Side-chain swaps in a minibinder against Spirulina CheW

The surface covered by the binder was a largely nonpolar stretch of strands and loops on the chemotaxis protein CheW from Spirulina, bordered by polar and positively charged side chains. The binder had 94 residues. Every structure and outcome described here came from computation, with no experimental measurement.

Target sequence: MIIVSSAYILFELAETTYGIAAADVQQMEMIDQITPVPNTAPDVAGVVMWRGQVIPVLNLRRRFGLESMAVTLRSRLVIVIHRARRVGVLVDSCREFVTLDPESIHPPPAAIGDRILPYLDGVAHLDQRLVFLLNPETIITHHHGSSSEKNEI

Starting binder sequence: GRKLLTARNDEKGDVLFVAVPEDLEKDKAVDVENLLIFNVDKDKDPDFDQGKGKLVKKDDDTLVLVAKFEEDDEPTEMTLKLKDGKYKLIEKKN

Predicted complex (target, then binder):
């Protein structure tokens, strides 16, 4: 067994910092055309063409119950991959690449709330910030069901 | 390159998105990756699935797509028919 530091891509949603392991991120892109899919789940922003592929775009602000925000020039699409599935995660900004020791990652506190907790691998402290580390598998696989919440606006 | 093709079955609420080459030869299979099918039937929880498969042009207005979706055990055959400049998803079989 080898215990090594792992790299994370950090991004912002509503003044809160999140991270995804860099090994699960294929690319970060500027936002271009997102083709909407009318009447789909509220946390699906639509689809994009990326390198000849069609990729669904997830709006994590809506999934996490955060206030809506229009896409800006700082917005980014983080292409997340897990077991050959790809999704684009729409984030407010994506500017940091950091290395975290596994020992610095702790279980998420219960106060985080039920909208976000199912998607977390853990939390870490970095430069006096709490960083919420996302699980790429649950981000990609559990966005289909809407039976647990009625946030369809 | 490739372009985005959208095909809908309004009755069943299926919406298919697939990246297709700009030029297709009749009866020649083309690989397609990361294609998406959404179900947006208002009487069901909306969802989508991802897949990959092969696309074949059968004639000037007909495409057949055989796709293996991630949530299914078996391939799905879909027939797409061009009508009034838009593709309709007229058949979907497992």
């Amino acid at each position: 067994m080898i215990i090594v530091s792992s790299a994370y891509i950090l991004f912002e949603l509503a003044e809160t910092t999140y991270g995804i392991a860099a090994a699960d991120v294929q690319q970060m892109e500027m936002i271009d055309q997102i083709t909407p899919v009318p009447n789909t789940a509220p946390d699906v922003a639509g689809v994009v063409m990326w390198r000849g592929q069609v990729i669904p775009v997830l709006n994590l602000r809506r999934r996490f119950g955060l206030e809506s925000m229009a896409v800006t020039l700082r917005s980014r699409l983080v292409i997340v991959i897990h077991r050959a599935r790809r999704v684009g995660v729409l984030v407010d900004s994506c500017r940091e690449f950091v290395t975290l020791d596994p020992e610095s990652i702790h279980p998420p506190p219960a106060a985080i709330g039920d909208r976000i907790l199912p998607y977390l691998d853990g939390v870490a402290h970095l430069d006096q910030r709490l960083v919420f580390l996302l699980n790429p598998e649950t981000i990609i696989t559990h966005h289909h069901g809407s039976s647990s919440e009625k946030n369809e606006i | 390159g490739r372009k985005l093709l959208t095909a809908r079955n309004d009755e069943k609420g299926d919406v298919l998105f697939v990246a297709v080459p700009e030029d297709l030869e009749k009866d020649k299979a083309v690989d397609v990756e990361n294609l998406l099918i959404f179900n947006v039937d208002k009487d069901k929880d909306p969802d989508f699935d991802q897949g990959k498969g092969k696309l074949v042009k059968k004639d000037d207005d007909t495409l057949v797509l055989v796709a293996k979706f991630e949530e299914d055990d078996e391939p799905t055959e879909m027939t797409l028919k061009l009508k009034d400049g838009k593709y309709k998803l007229i058949e979907k079989k497992n």

In the starting model, the binder's Leu4, Phe17, Ala19, Leu36, Phe38 and Phe48 covered a patch that included the target's Val37, Val44, Val47, Met49, Val54 and Pro56. Binder Val40 and Pro46 met the target loop from Asn39 to Ala41, while binder Gln50 and Glu70 lay against target Arg85. All swaps were in the binder, and each variant was built from and compared with the best design so far.

Variant 1. L4Q + D45S + F48S + E71N came out far behind the starting design in the prediction. No reliable binding arrangement was found. Binder Leu4 had rested on target Thr35, Met49 and Val54, and Phe48 on target Val44, Pro56, Leu58 and His143, whereas the two acidic residues had only grazed the target. Making both nonpolar side chains polar was a plausible cause, although no swap was isolated.

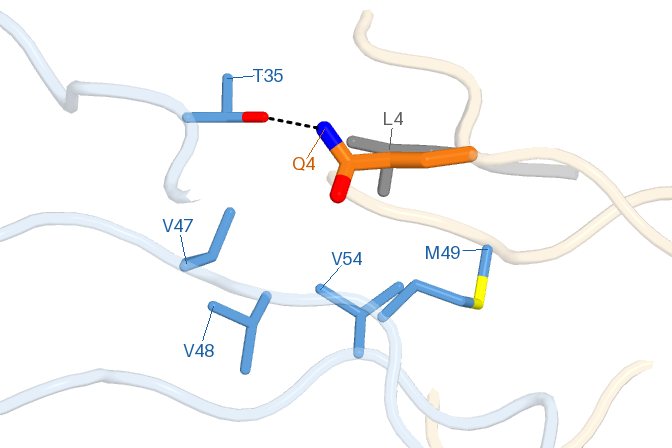
The L4Q swap near target Thr35, Met49 and Val54, with the old side chain in gray, the new one in orange and target residues in blue. The close-ups each come from a single predicted structure, whose polar contacts are dashed; some don't hold up in repeat predictions, and the text doesn't count them.

Variant 2. E70I outperformed the starting design in silico and became the best design so far. Binder residue 70 lay against target Arg85 both before and after. Isoleucine may have suited the hydrocarbon stem of the arginine better than glutamate did.

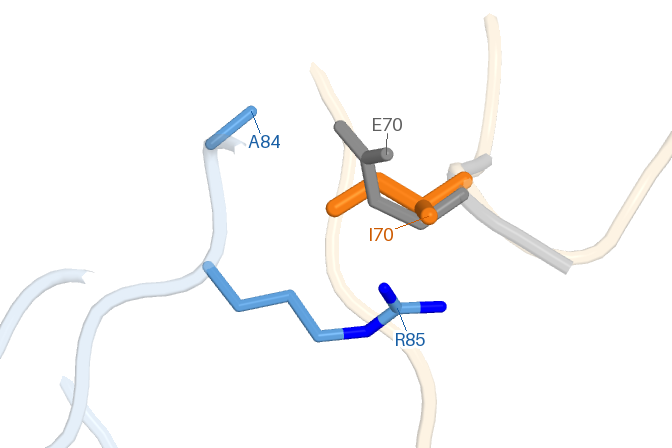
The E70I swap beside target Ala84 and Arg85.

Variant 3. With L4V + V18G + N34L + E71F, predicted binding was much weaker. The binder shifted: Val4 only brushed target Met49, Leu34 lost the hydrogen bonds that asparagine had made to target Val54, and Phe71 touched target Arg85 without glutamate's salt bridge. Binder Leu36 also left target Val47, Val54 and Ile55, and new contacts from its neighbours apparently did not compensate. The loss could not be assigned to one swap.

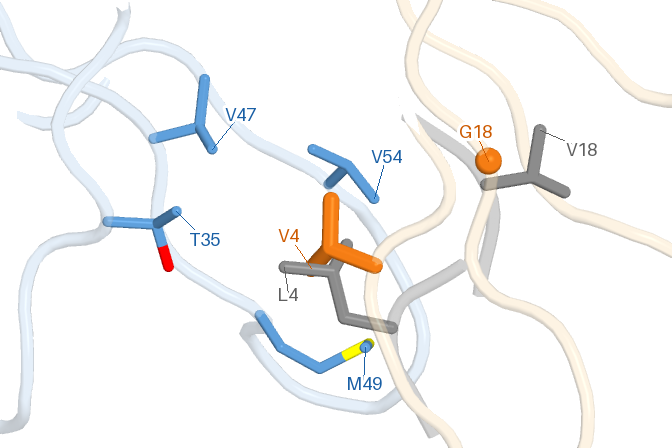
The L4V and V18G swaps near target Thr35, Val47, Met49 and Val54.

Variant 4. N34Q came out ahead in the prediction and was carried forward with Ile70. Like asparagine, binder Gln34 lay against target Gln53 and hydrogen-bonded to the backbone of target Val54, including a backbone-to-backbone bond. The longer side chain also formed a hydrogen bond with target Arg86, which probably contributed to the gain.

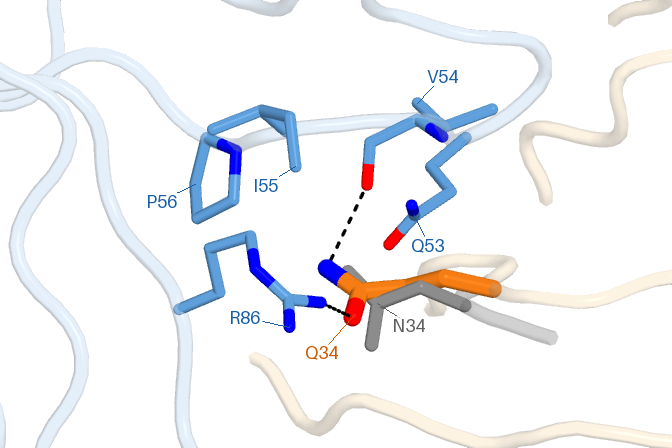
The N34Q swap among target Gln53, Val54 and Arg86.

Variant 5. Q34E underperformed by a wide margin in silico. Binder Glu34 formed a salt bridge with target Arg86, but the hydrogen bonds to target Val54 disappeared. A carboxylate cannot donate a hydrogen bond as an amide can, and the result suggested that pairing with the target backbone was worth more here than pairing charges.

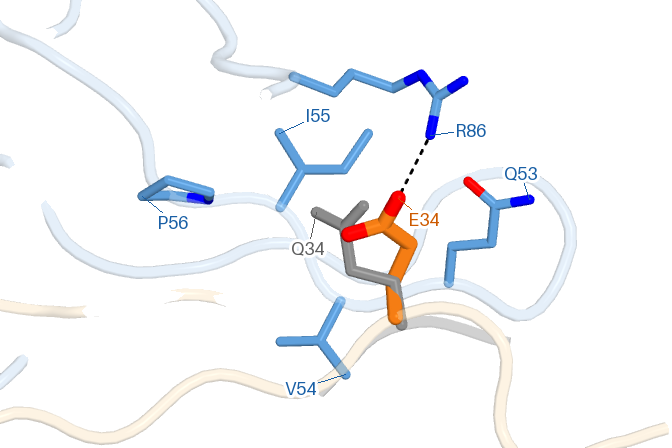
The Q34E swap among target Gln53, Val54 and Arg86.

Variant 6. I70S weakened predicted binding. The small serine made no lasting contact where isoleucine had leaned on target Arg85. Binder Glu71 also lost its salt bridge to that arginine and Gln34 its bond to target Arg86, although new hydrogen bonds appeared elsewhere. Position 70 seemed to need enough bulk to support this edge of the interface.

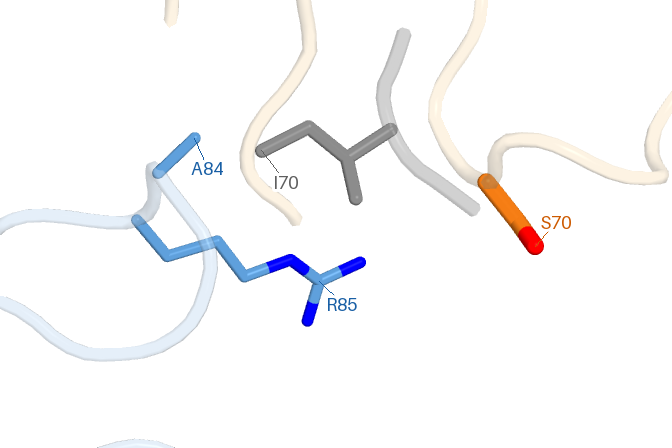
The I70S swap beside target Ala84 and Arg85.

Variant 7. E71D left the prediction essentially unchanged and was not adopted at this point. Binder Asp71 kept the salt bridge with target Arg85, so either length of acidic side chain appeared to serve.

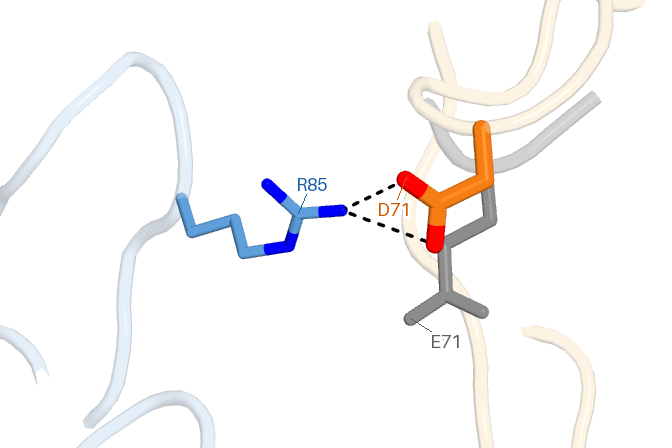
The E71D swap beside target Arg85.

Variant 8. L4I + F38K + D47L + F48Y fell far behind in the prediction. Binder Phe38 had covered target Val37, Val44 and Val47, but lysine found no stable contact. The binder moved, and its Gln34 parted from target Gln53 and Val54. Binder Ile4 and Tyr48 still met nonpolar target residues, and position 47 stayed clear of the target. A charge facing the valines was a likely liability, though it was not tested alone.

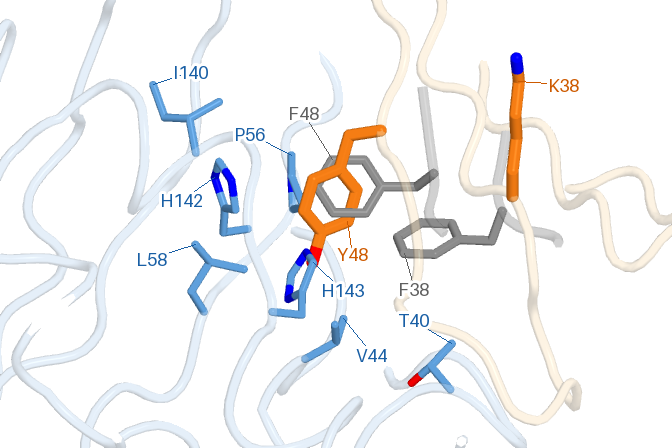
The F48Y and F38K swaps near target Thr40, Val44, Pro56 and Leu58.

Variant 9. Predicted binding dropped sharply with L4H. Binder Leu4 had touched target Thr35 and Val54, whereas histidine touched Met49 and Val54. The backbone-to-backbone bond between binder Gln34 and target Val54 was lost, even as other packing contacts formed. The flat, polar ring may have fitted this nonpolar spot poorly and disturbed the nearby backbone pairing.

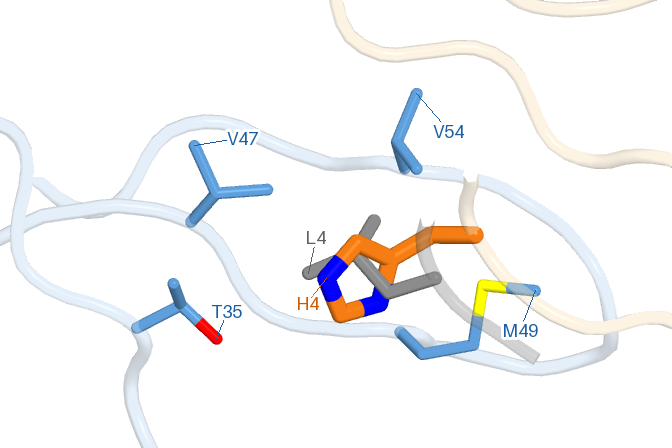
The L4H swap near target Thr35, Met49 and Val54.

Variant 10. E71L strongly underperformed in silico. The salt bridge from binder Glu71 to target Arg85 gave way to a glancing contact. Nonpolar bulk, useful at the adjacent position 70, seemed no substitute for negative charge at 71.

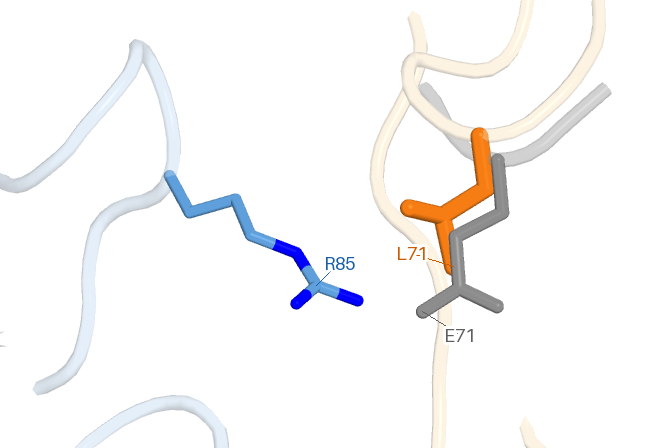
The E71L swap beside target Arg85.

Variant 11. For E71H, predicted binding was much weaker. Binder His71 had no persistent target contact, and binder Gln34 lost its hydrogen bond to target Arg86. Together with the aspartate and leucine results, this pointed to a specific need for an acid opposite target Arg85.

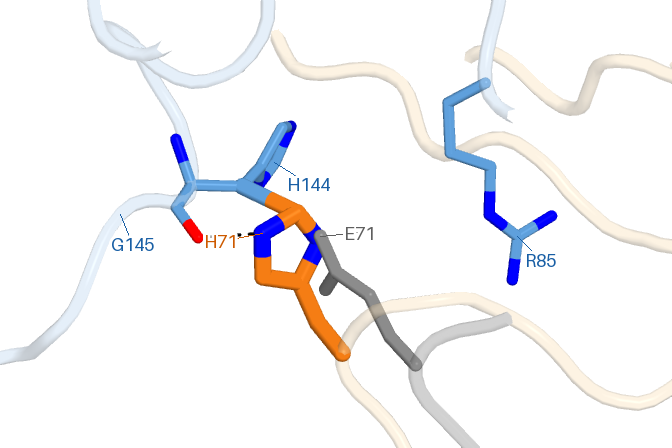
The E71H swap near target Arg85, His144 and Gly145.

Variant 12. N9D + L36V + I70Y + E71D came out ahead in the prediction, and all four swaps joined Gln34 in the best design so far. Binder Tyr70 extended the contact with target Arg85 to Ala84 and hydrogen-bonded to Arg85 through its backbone, while Asp71 preserved the salt bridge. Binder Val36 kept target Val54 and Pro56 but gave up Val47 and Ile55, and position 9 remained off the interface. The added tyrosine contacts offered one explanation, but the gain could be credited only to the combination.

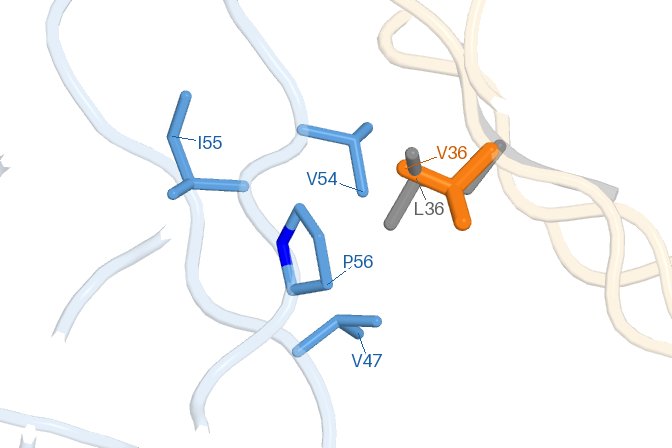
The L36V swap near target Val47, Val54, Ile55 and Pro56.

Variant 13. P46T performed about level in silico and was not kept. Like proline, binder Thr46 sat against target Thr40 and Ala41, and it added a hydrogen bond to the Ala41 backbone. Losses elsewhere, including a bond from binder Gln34 to target Val54, may have cancelled that benefit.

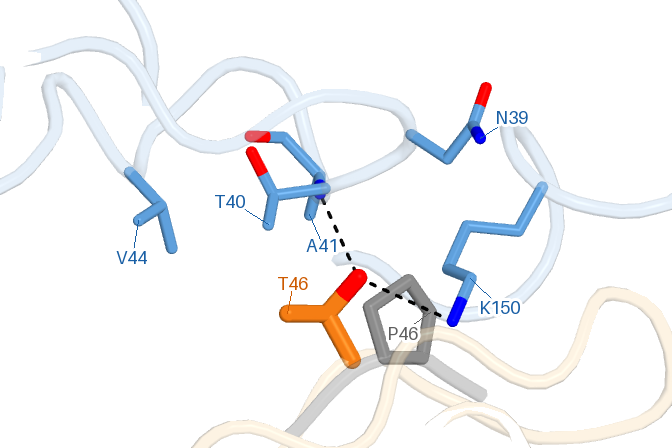
The P46T swap beside target Asn39, Thr40 and Ala41.

Variant 14. Q34V + F38L + F48V + D71W finished far behind in the prediction. The model could not place the binder with confidence. The swaps had removed the amide facing target Val54, both aromatic rings around target Val44 and the acid paired with target Arg85. Any of these changes could have contributed.

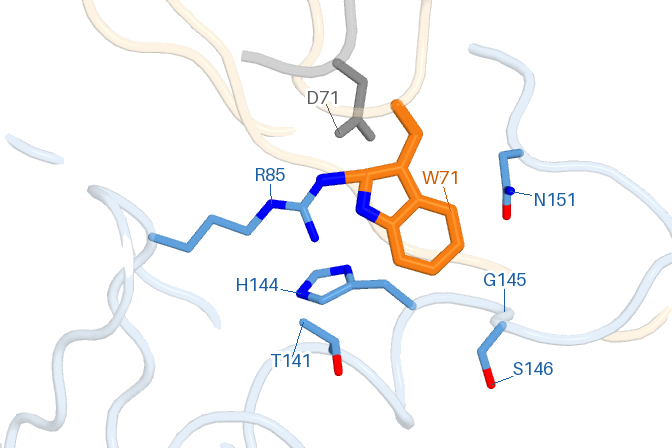
The D71W swap near target Arg85, Thr141 and His144.

Variant 15. K3I + F17N + P46Y + Y70W gave far weaker predicted binding. No dependable complex emerged. Binder Lys3 had hardly reached target Met49, but Phe17 had covered target Val37, Val47 and Val54, a poor setting for a polar asparagine. Larger rings at binder positions 46 and 70 might also have crowded the target loops at Ala41 and Arg85. These possibilities could not be separated.

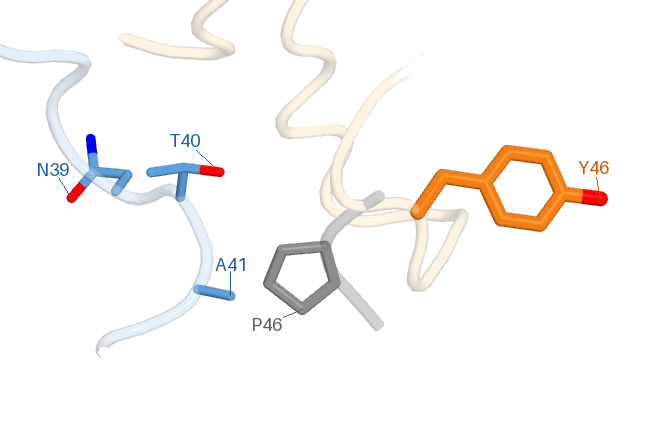
The P46Y swap beside target Asn39, Thr40 and Ala41, with the variant laid onto the earlier design's pose.

Variant 16. F17L + Q34V + V36E + Q50N underperformed severely in silico. The binder's placement was uncertain, so only the former contacts could guide interpretation. Binder Val36 had faced target Val54 and Pro56, where a charge would be costly to bury. Binder Gln34 and Gln50 had hydrogen-bonded to the backbones of target Val54 and Arg86, respectively, and shorter side chains may not have maintained those bonds.

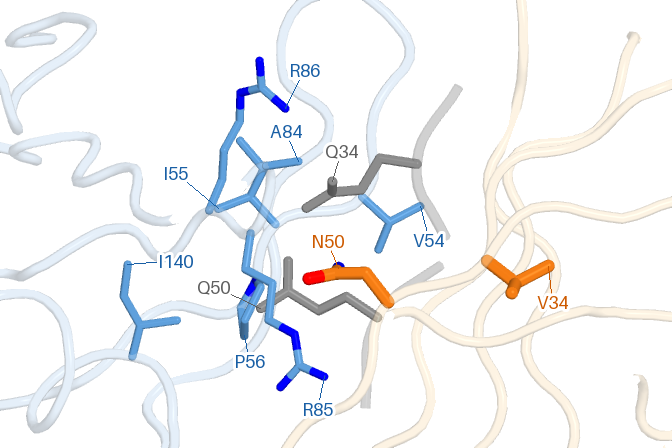
The Q50N and Q34V swaps near target Val54, Pro56, Arg85 and Arg86.

Variant 17. Predicted binding was weaker with F38Y. Binder Tyr38 kept target Val37, but left Val44 and Val47 to touch Thr40 and hydrogen-bond to the Ala41 backbone. Binder Val40 and Pro46 lost contacts with the same target loop. The hydroxyl seemed to draw the ring away from the valines, at a cost that the new bond did not repay.

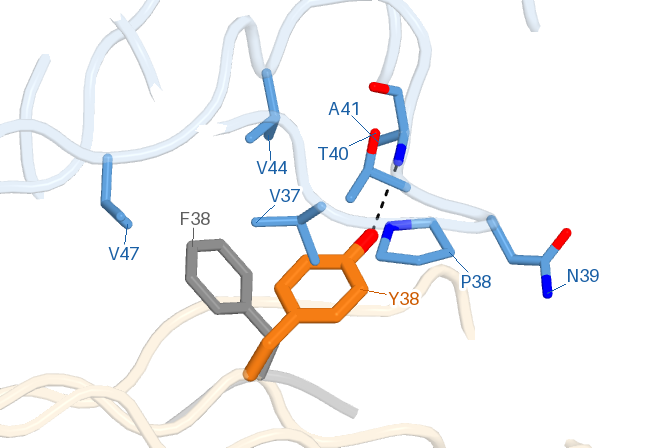
The F38Y swap among target Val37, Thr40, Ala41, Val44 and Val47.

Variant 18. F17L made little difference to the prediction and was not retained. Binder Leu17 kept target Val37 but no longer reached Val47 or Val54, with small gains and losses elsewhere. A smaller nonpolar residue thus appeared tolerable, and this swap alone was unlikely to explain variant 16.

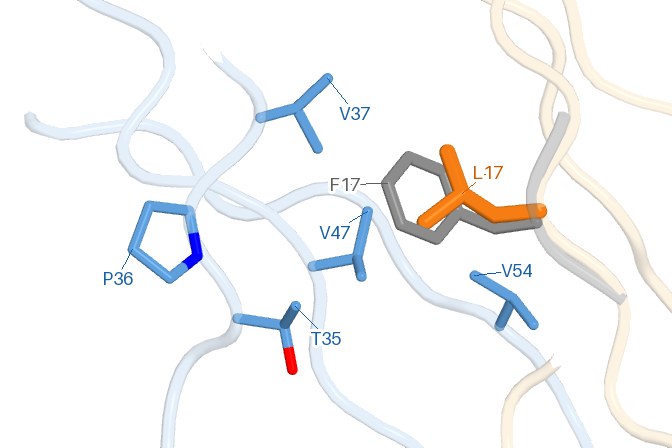
The F17L swap near target Val37, Val47 and Val54.

The overall best design was variant 12, which differed from the start by N9D + N34Q + L36V + E70Y + E71D. It came out far ahead of the starting design in the prediction, with a confidently modelled interface.

Final binder sequence: GRKLLTARDDEKGDVLFVAVPEDLEKDKAVDVEQLVIFNVDKDKDPDFDQGKGKLVKKDDDTLVLVAKFYDDDEPTEMTLKLKDGKYKLIEKKN

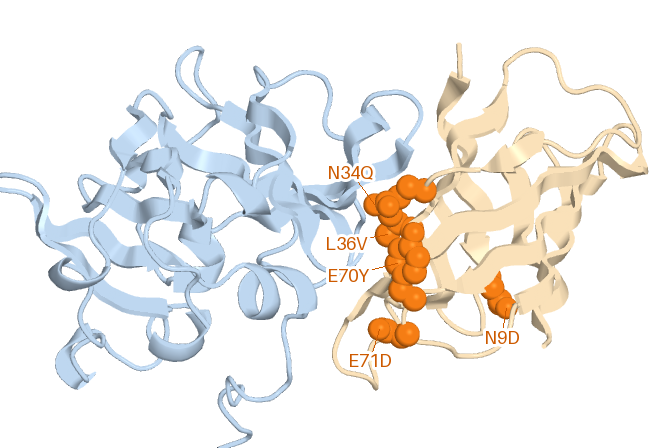
The whole final complex, with the target in pale blue, the binder in pale orange and the side chains that differ from the start as orange spheres.

Overall, the predictions favored nonpolar cover for the target's valine-rich patch, Met49 and Pro56, supplied by binder positions 4, 17, 19, 36, 38 and 48. Leucine was preferred to histidine at 4 and phenylalanine to tyrosine at 38, while 17 accepted phenylalanine or leucine. The evidence for 36 and 48 came only from contacts and combined swaps, and 19 was never varied. Proline or threonine at 46 suited the target loop at Thr40 and Ala41.

At the polar edge, the predictions favored a neutral amide at binder position 34, preferably glutamine, bonded to the target's Val54 backbone, and binder Gln50 kept its bond to the target's Arg86 backbone. Target Arg85 was best met by a substantial side chain at 70, such as isoleucine or tyrosine, and by glutamate or aspartate at 71. They disfavored polar groups over the nonpolar patch, serine at 70, loss of the acid at 71, and a salt bridge at 34 gained at the expense of backbone hydrogen bonds.